Changes to a minibinder against a Lysobacter RelE/ParE family toxin

The target is a type II toxin-antitoxin system RelE/ParE family toxin from Lysobacter.

Target sequence: MIRFAPRAVADLEALHAYLSRHAGYVRADHELASLVDWCGSFSIFPHRGTLRDDVLPGLRVAHHRERTAVALRVDEAHARVAILAVYPRGRDVDAALQTIGA

Starting binder: MASEKEKEYLKELVDAVEALLEYAEGKMPPEEVKKIIKEGKKILKEMEDSEEKVTLGVFVHLFSFFVDNGEPPSELPEYKGLLLELLEKIKKKL

The two are predicted to dock like this:
Amino acid sequence: MIRFAPRAVADLEALHAYLSRHAGYVRADHELASLVDWCGSFSIFPHRGTLRDDVLPGLRVAHHRERTAVALRVDEAHARVAILAVYPRGRDVDAALQTIGA
Amino acid sequence: MASEKEKEYLKELVDAVEALLEYAEGKMPPEEVKKIIKEGKKILKEMEDSEEKVTLGVFVHLFSFFVDNGEPPSELPEYKGLLLELLEKIKKKL
Repeated sequence: MIRFAPRAVADLEALHAYLSRHAGYVRADHELASLVDWCGSFSIFPHRGTLRDDVLPGLRVAHHRERTAVALRVDEAHARVAILAVYPRGRDVDAALQTIGA
Repeated sequence: MASEKEKEYLKELVDAVEALLEYAEGKMPPEEVKKIIKEGKKILKEMEDSEEKVTLGVFVHLFSFFVDNGEPPSELPEYKGLLLELLEKIKKKL
């Protein structure tokens, strides 16, 4: 089961708005759909990305198309993956991850 | 100032958001909401740019993903609160 946390939904809204402004709605909408569909792959391959247990137990960071980073947490006991945050291209992910643990 | 065509689109989006809320509450079968999502995607492409269009676009993709994968939003009310806020914003433009 894949769940999007409220922070991740807000990040997706911000990303969609940014892409719509710079590339137009149709292109931005396609990119967003691709990202959401790619997040579905974690239901099959939940251990993708770089493990960041130093920030939060079970936290991983994976990159979509070498651009957008997604922070996710795997809950093996309940067979769930939570998408916690979405970071656009150019974001200092290491710095951004410090706010997830707070 | 919304044109008559834009007001018709907004009315259809109200129906779409209400359907997403019903699906999130377990009150709508996935086959029915999938049809509404498909029409919502079409309408959104034709509408004028707005904050509401961008936000609804995100939810349309998230719920399309949940429906296609048989994974309804089941445990957390965060989607409901966000959808209710969106519904209020759309209704204010009518």

All structures and outcomes here are plausible predictions from a structural model, unverified by measurement.

The first mutant carries L62W, in binder helix 3, where the leucine rests against the target's F4 and V36. The change is predicted to leave the binder's hold far looser than that of the template, the best design so far. No reliable pose emerges, probably because tryptophan is too bulky for the space.

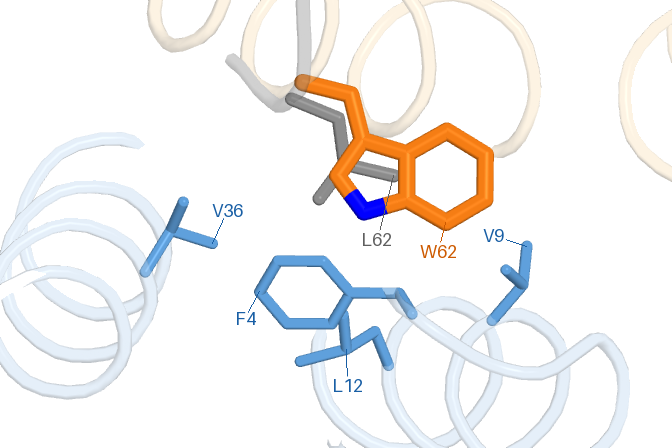
L62W near target F4, V9, L12 and V36, with the old side chain gray, the new one orange and target residues blue. The close-ups each come from a single predicted structure, whose polar contacts are dashed; the text counts only contacts that most of the models share.

E78I, in helix 4, replaces a glutamate that forms a salt bridge with target R3. The modelled bond with the target is about as strong as in the template. Isoleucine lies against R3, so nonpolar contact may make up for the lost charge pair. The change is not kept.

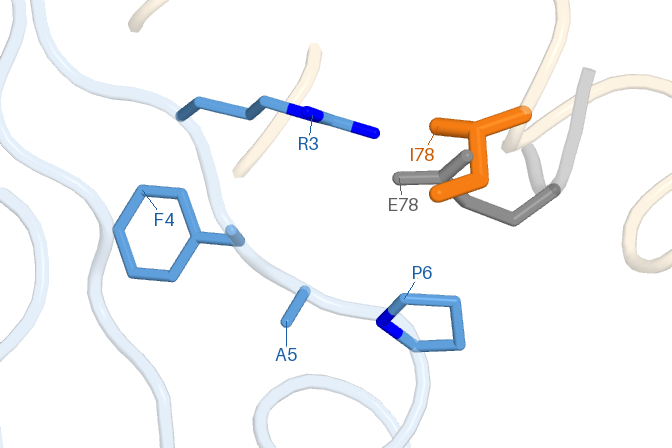
E78I near target R3, F4, A5 and P6.

V54T alters a helix 3 valine that touches target H16 and A17 and has a backbone hydrogen bond to H16. The predicted complex appears about as stable as the template. Threonine, close to valine in shape, keeps the same contacts, and its hydroxyl seems to add little.

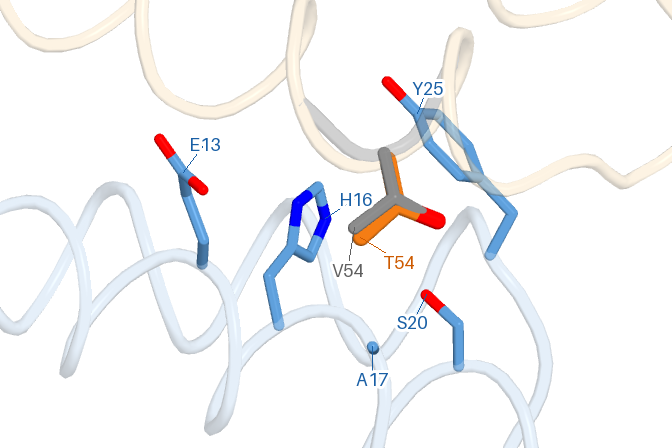
V54T near target E13, H16, A17, S20 and Y25.

K53Y and F66P come together, at opposite ends of helix 3, where K53 meets target Y25 and F66 meets target F4. The mutant shows a large loss in predicted affinity. It has no dependable pose. Proline may distort the helix as well as remove an aromatic contact, but the two changes cannot be judged separately.

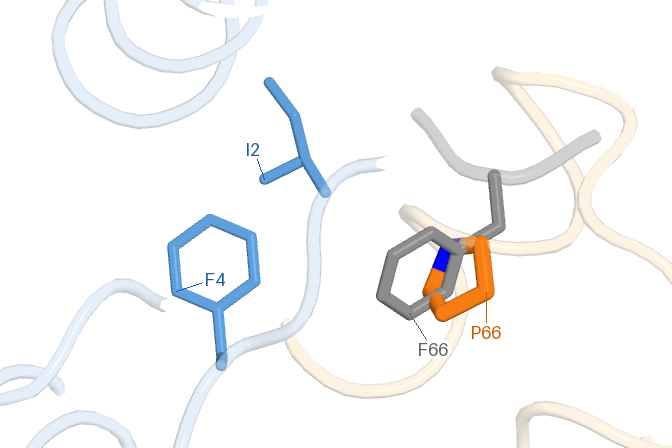
F66P near target I2 and F4, with the mutant laid onto the earlier design's pose.

K53V is paired with F59V, replacing the lysine against target Y25 and a helix 3 phenylalanine against target V9. The computed result is a large regression from the template. V53 still reaches Y25, but V59 has no lasting contact, and binder V54 loses its hydrogen bond to target H16. Shortening either side chain could be responsible.

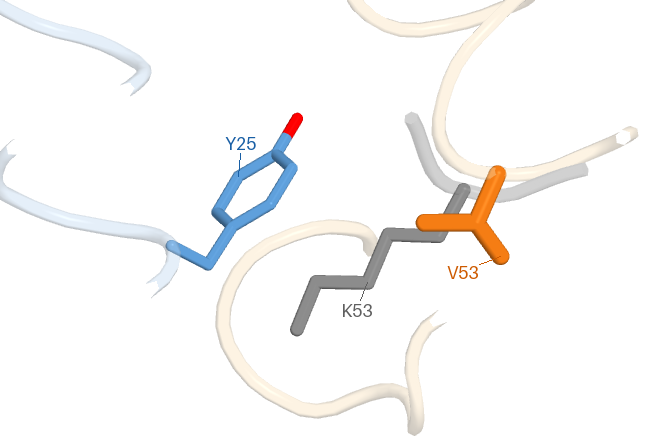
K53V near target Y25.

K53L changes only the lysine that lies against target Y25. For this binder, it is predicted to hinder binding. Leucine only grazes Y25, and the bond from binder V54 to target H16 again disappears. Lysine's long, flexible chain may lie along the ring better than a branched one.

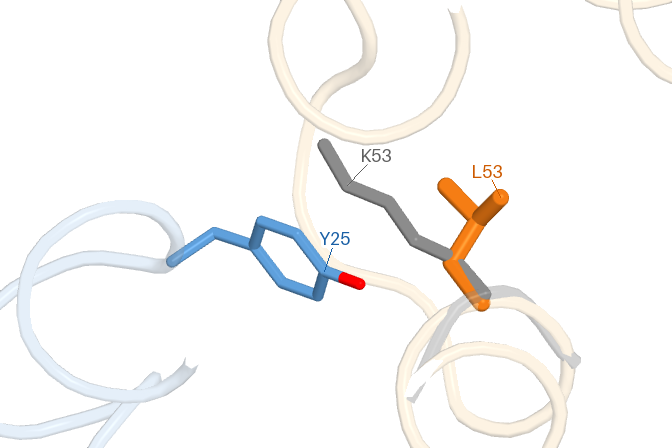
K53L near target Y25.

V54H and F65N are made together in helix 3. V54 sits against target H16 and A17, and F65 against target I2, V36 and G40. The pair is expected to leave the binder's hold far tighter. H54 hydrogen-bonds to H16 and touches both H16 and A17, while N65 retains only V36. Binder K45 now meets target Y25 and V26, and binder H61 reaches target L32, while binder L44 and V58 ease off target Y25 and H16, respectively. The binder may be settling into a better fit, though neither change can be credited alone. This mutant becomes the template.

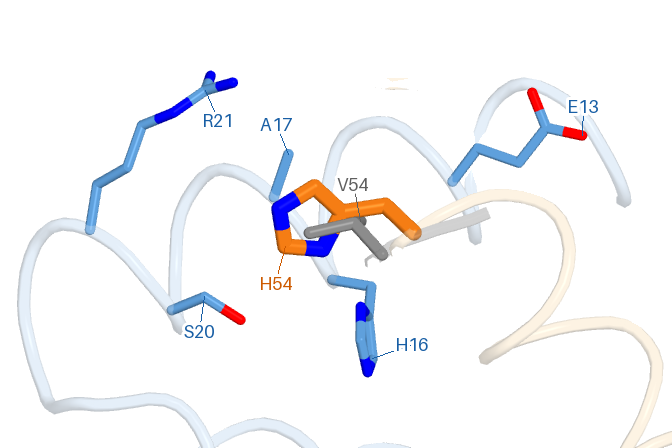
V54H near target E13, H16, A17, S20 and R21.

F59N replaces the ring that covers target V9. The predicted bond with the target is much weaker than in the template. Asparagine only brushes target E13, and is probably too small and polar to cover V9. Contacts gained elsewhere, including binder L62 against V9, do not make up the difference.

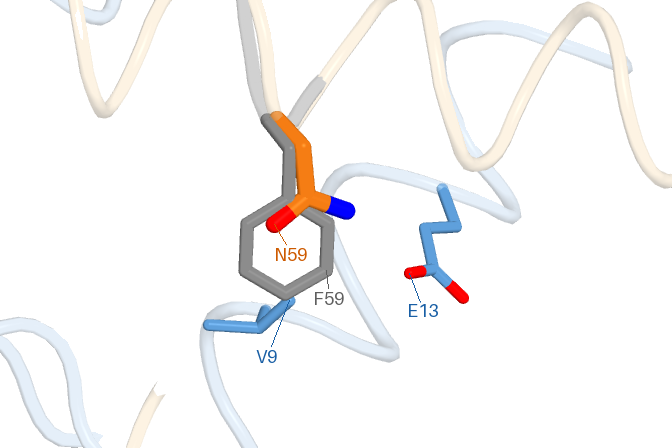
F59N near target V9 and E13.

F66Y adds a hydroxyl to the ring that rests on target F4. The modelled complex appears about as stable as the template. Tyrosine meets target I2 instead and hydrogen-bonds to its backbone, while binder E75 gains a backbone hydrogen bond with target R3. The new contacts seem to be an even trade for the old.

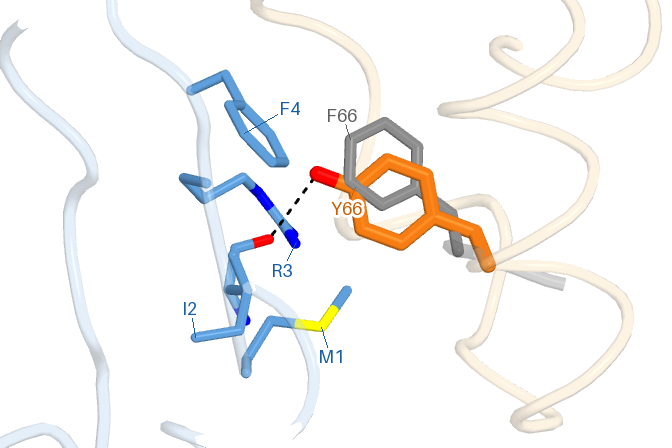
F66Y near target M1, I2, R3 and F4.

F66W comes with E71M. F66 touches target F4, while E71, in the loop after helix 3, touches target M1 and hydrogen-bonds to the backbone of target I2. The mutant shows essentially no change in predicted affinity. W66 keeps F4 and bonds to the I2 backbone, while M71 keeps only M1. Tryptophan may be taking over the glutamate's hydrogen bond.

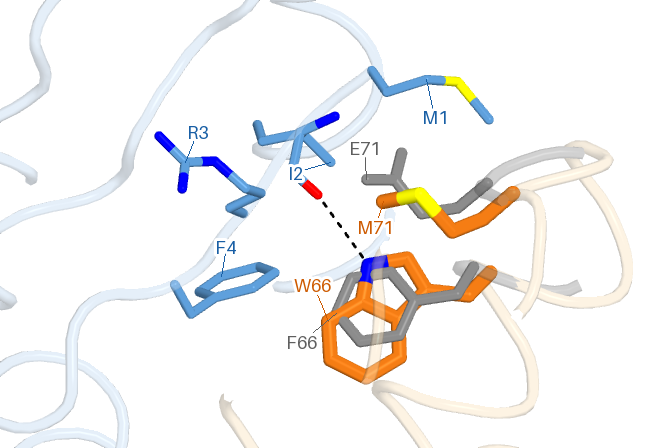
E71M and F66W near target M1, I2, R3 and F4.

Y79F removes the hydroxyl from a helix 4 tyrosine that lies against target F4 and hydrogen-bonds to its backbone. In the model, this is a regression from the template. Phenylalanine cannot make that bond and only skims target F4 and V9, suggesting that the hydroxyl anchors the ring.

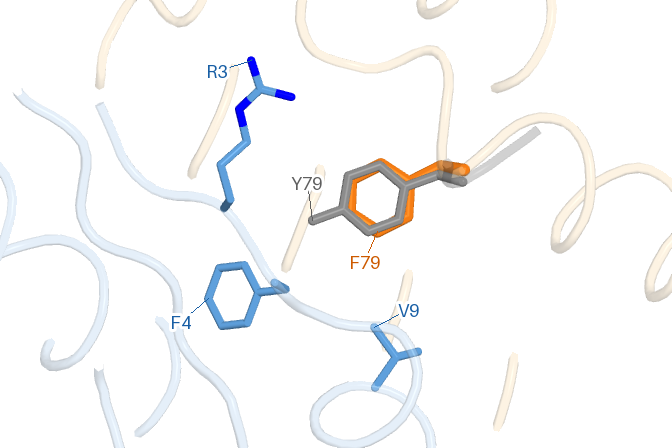
Y79F near target R3, F4 and V9.

H54N is combined with L62V. H54 bonds to target H16 and touches H16 and A17, while L62 meets target F4 and V36. Together the changes are predicted to hinder binding. N54 keeps the histidine's contacts and adds hydrogen bonds to the backbone of target E13 and A17, but V62 loses V36. Among other shifts, binder K45 leaves target V26 and binder Y79 no longer lies against F4. Poorer packing may outweigh the extra bonds, though neither change is isolated.

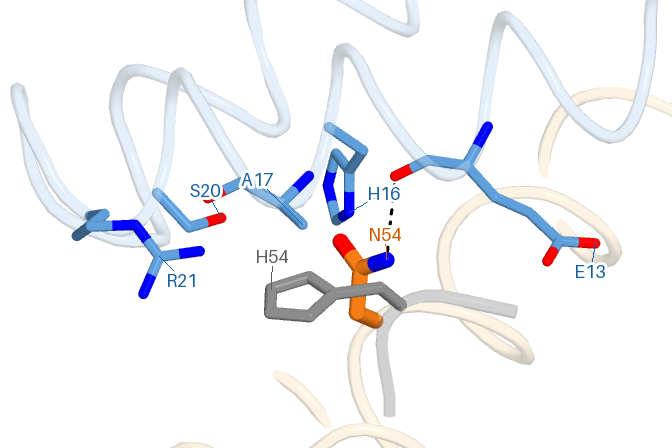
H54N near target E13, H16, A17, S20 and R21.

L62I reshapes the side chain touching target F4 and V36 without altering its size. The binder's predicted hold stays much as it was. Isoleucine keeps F4 but not V36, while binder F66 reaches target I2 and binder L76 reaches target R3. Losing V36 is apparently tolerable, so nonpolar volume may matter more here than exact shape.

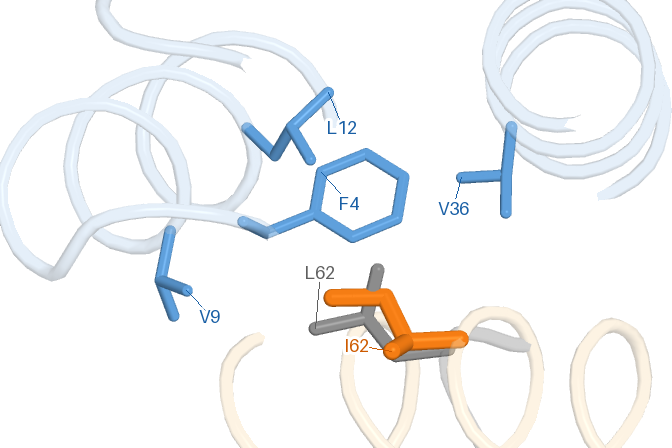
L62I near target F4, V9, L12 and V36.

K53A trims the lysine beside target Y25 to a methyl group. The computed bond with the target is much weaker than in the template. Alanine makes no persistent contact, and although binder E48 now meets Y25, it seems a poor substitute. As with leucine, the likely problem is lost contact between position 53 and the ring.

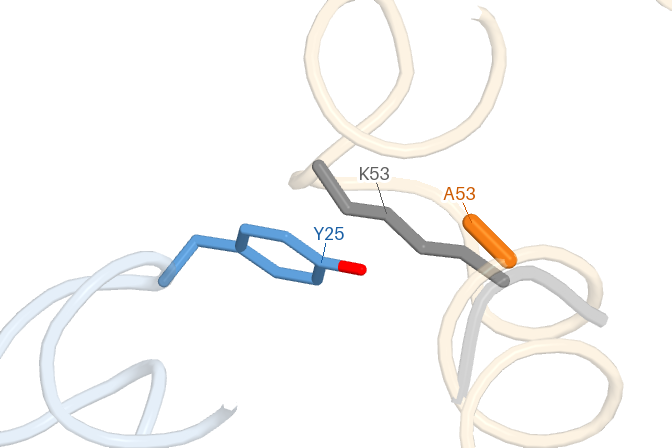
K53A near target Y25.

E78I is tried again, now on the template with H54 and N65, where E78 has no salt bridge and only grazes target F4. Carrying it, the predicted complex appears more stable than the template. I78 lies against target R3, and binder P72 gains contact with target M1. The same change was neutral earlier, probably because it then had a salt bridge to give up. This mutant becomes the template.

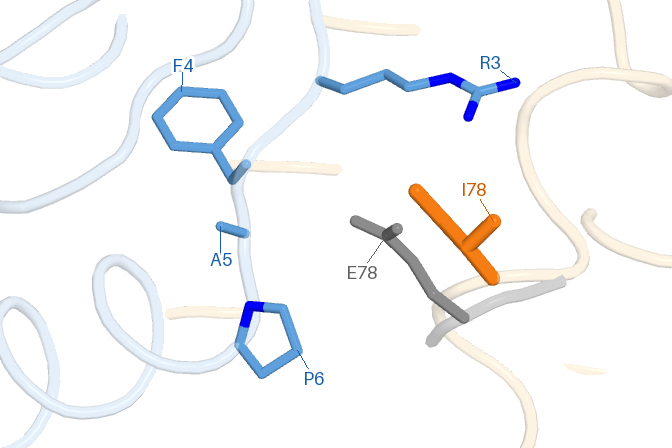
E78I near target R3, F4, A5 and P6.

F59H puts a smaller, polar ring in place of the phenylalanine against target V9. The mutant shows a loss in predicted affinity. Histidine makes only faint contact with target V9 and E13, although binder V58 regains target H16. As with asparagine, V9 seems to miss a large hydrophobic partner.

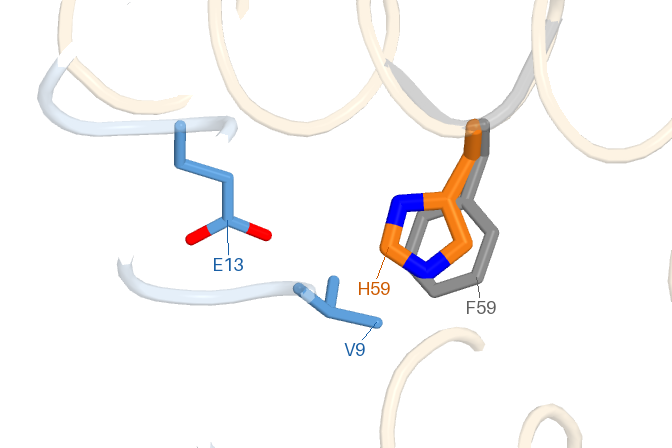
F59H near target V9 and E13.

L44Y enlarges a helix 2 residue that hardly reaches target Y25 in this template. The modelled result is a large regression. Tyrosine touches and hydrogen-bonds to target H16 and D29, and binder D49 and H54 form bonds to Y25. However, binder K45 loses target Y25 and V26, and binder V58 loses target L32. The large ring may be wedging apart packing that is worth more than the new bonds.

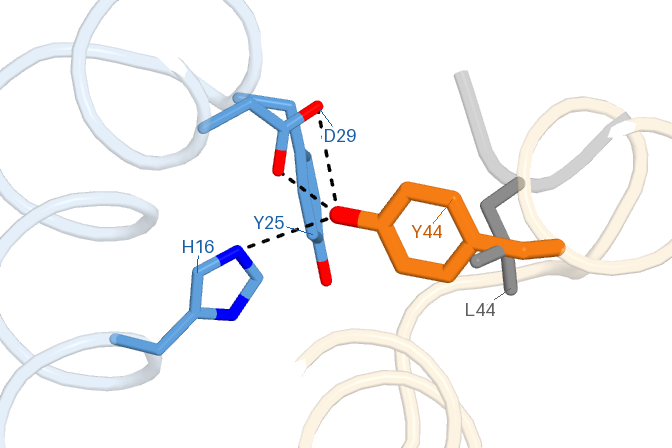
L44Y near target H16, Y25 and D29.

T55S is paired with E71F. T55, in helix 3, touches target E13, and E71 touches target M1 and bonds to the backbone of target I2. The pair is predicted to be roughly neutral for binding. S55 adds a hydrogen bond to E13, while F71 loses the I2 bond and scarcely meets M1. Among other shifts, binder E75 gives up M1 and its salt bridge with target R80, and binder P73 picks up M1. Gains and losses may cancel, and the pair is not kept.

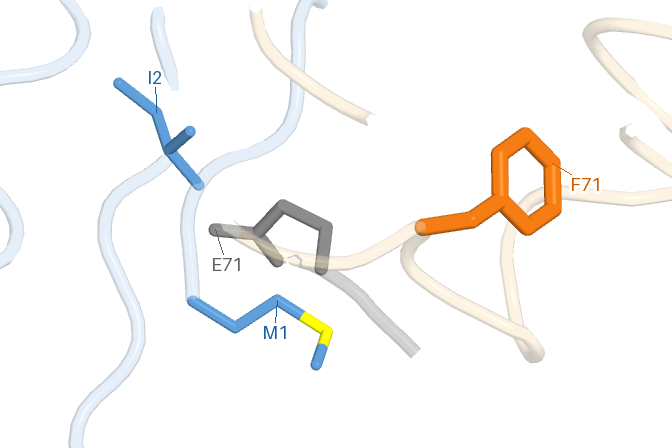
E71F near target M1 and I2.

The best design overall carries V54H, F65N and E78I. It has a confidently modelled interface and is predicted to bind far better than the starting binder.

Final binder: MASEKEKEYLKELVDAVEALLEYAEGKMPPEEVKKIIKEGKKILKEMEDSEEKHTLGVFVHLFSNFVDNGEPPSELPIYKGLLLELLEKIKKKL

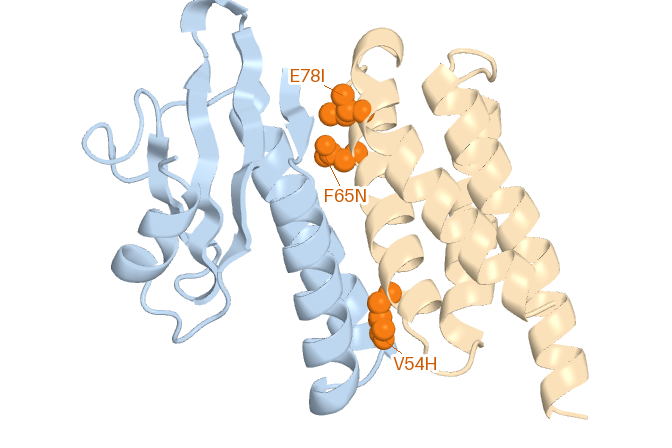
The whole final complex, with the target pale blue, the binder pale orange and the side chains that differ from the start as orange spheres.

The predictions favor a binder whose helix 3 lies along the target's helices while helix 4 and the preceding loop meet the strand from M1 to F4. They favor lysine at binder position 53 against target Y25, phenylalanine at 59 against target V9, leucine or isoleucine at 62 against target F4, and tyrosine at 79 for its bond to the F4 backbone. H54 and N65 are favored as a pair, and isoleucine at 78 suits target R3 when it displaces no salt bridge. Binder V58 against target L12 and L32, and binder H61 bonded to target D29, also sit in the interface but are untested.

Position 66 appears to accept other aromatic residues, and 71 tolerates nonpolar ones in the pairs tried. The predictions argue against shorter side chains at 53, small or polar ones at 59, tryptophan at 62, tyrosine at 44 and probably proline at 66. Extra hydrogen bonds do not appear to pay when they come at the cost of existing packing.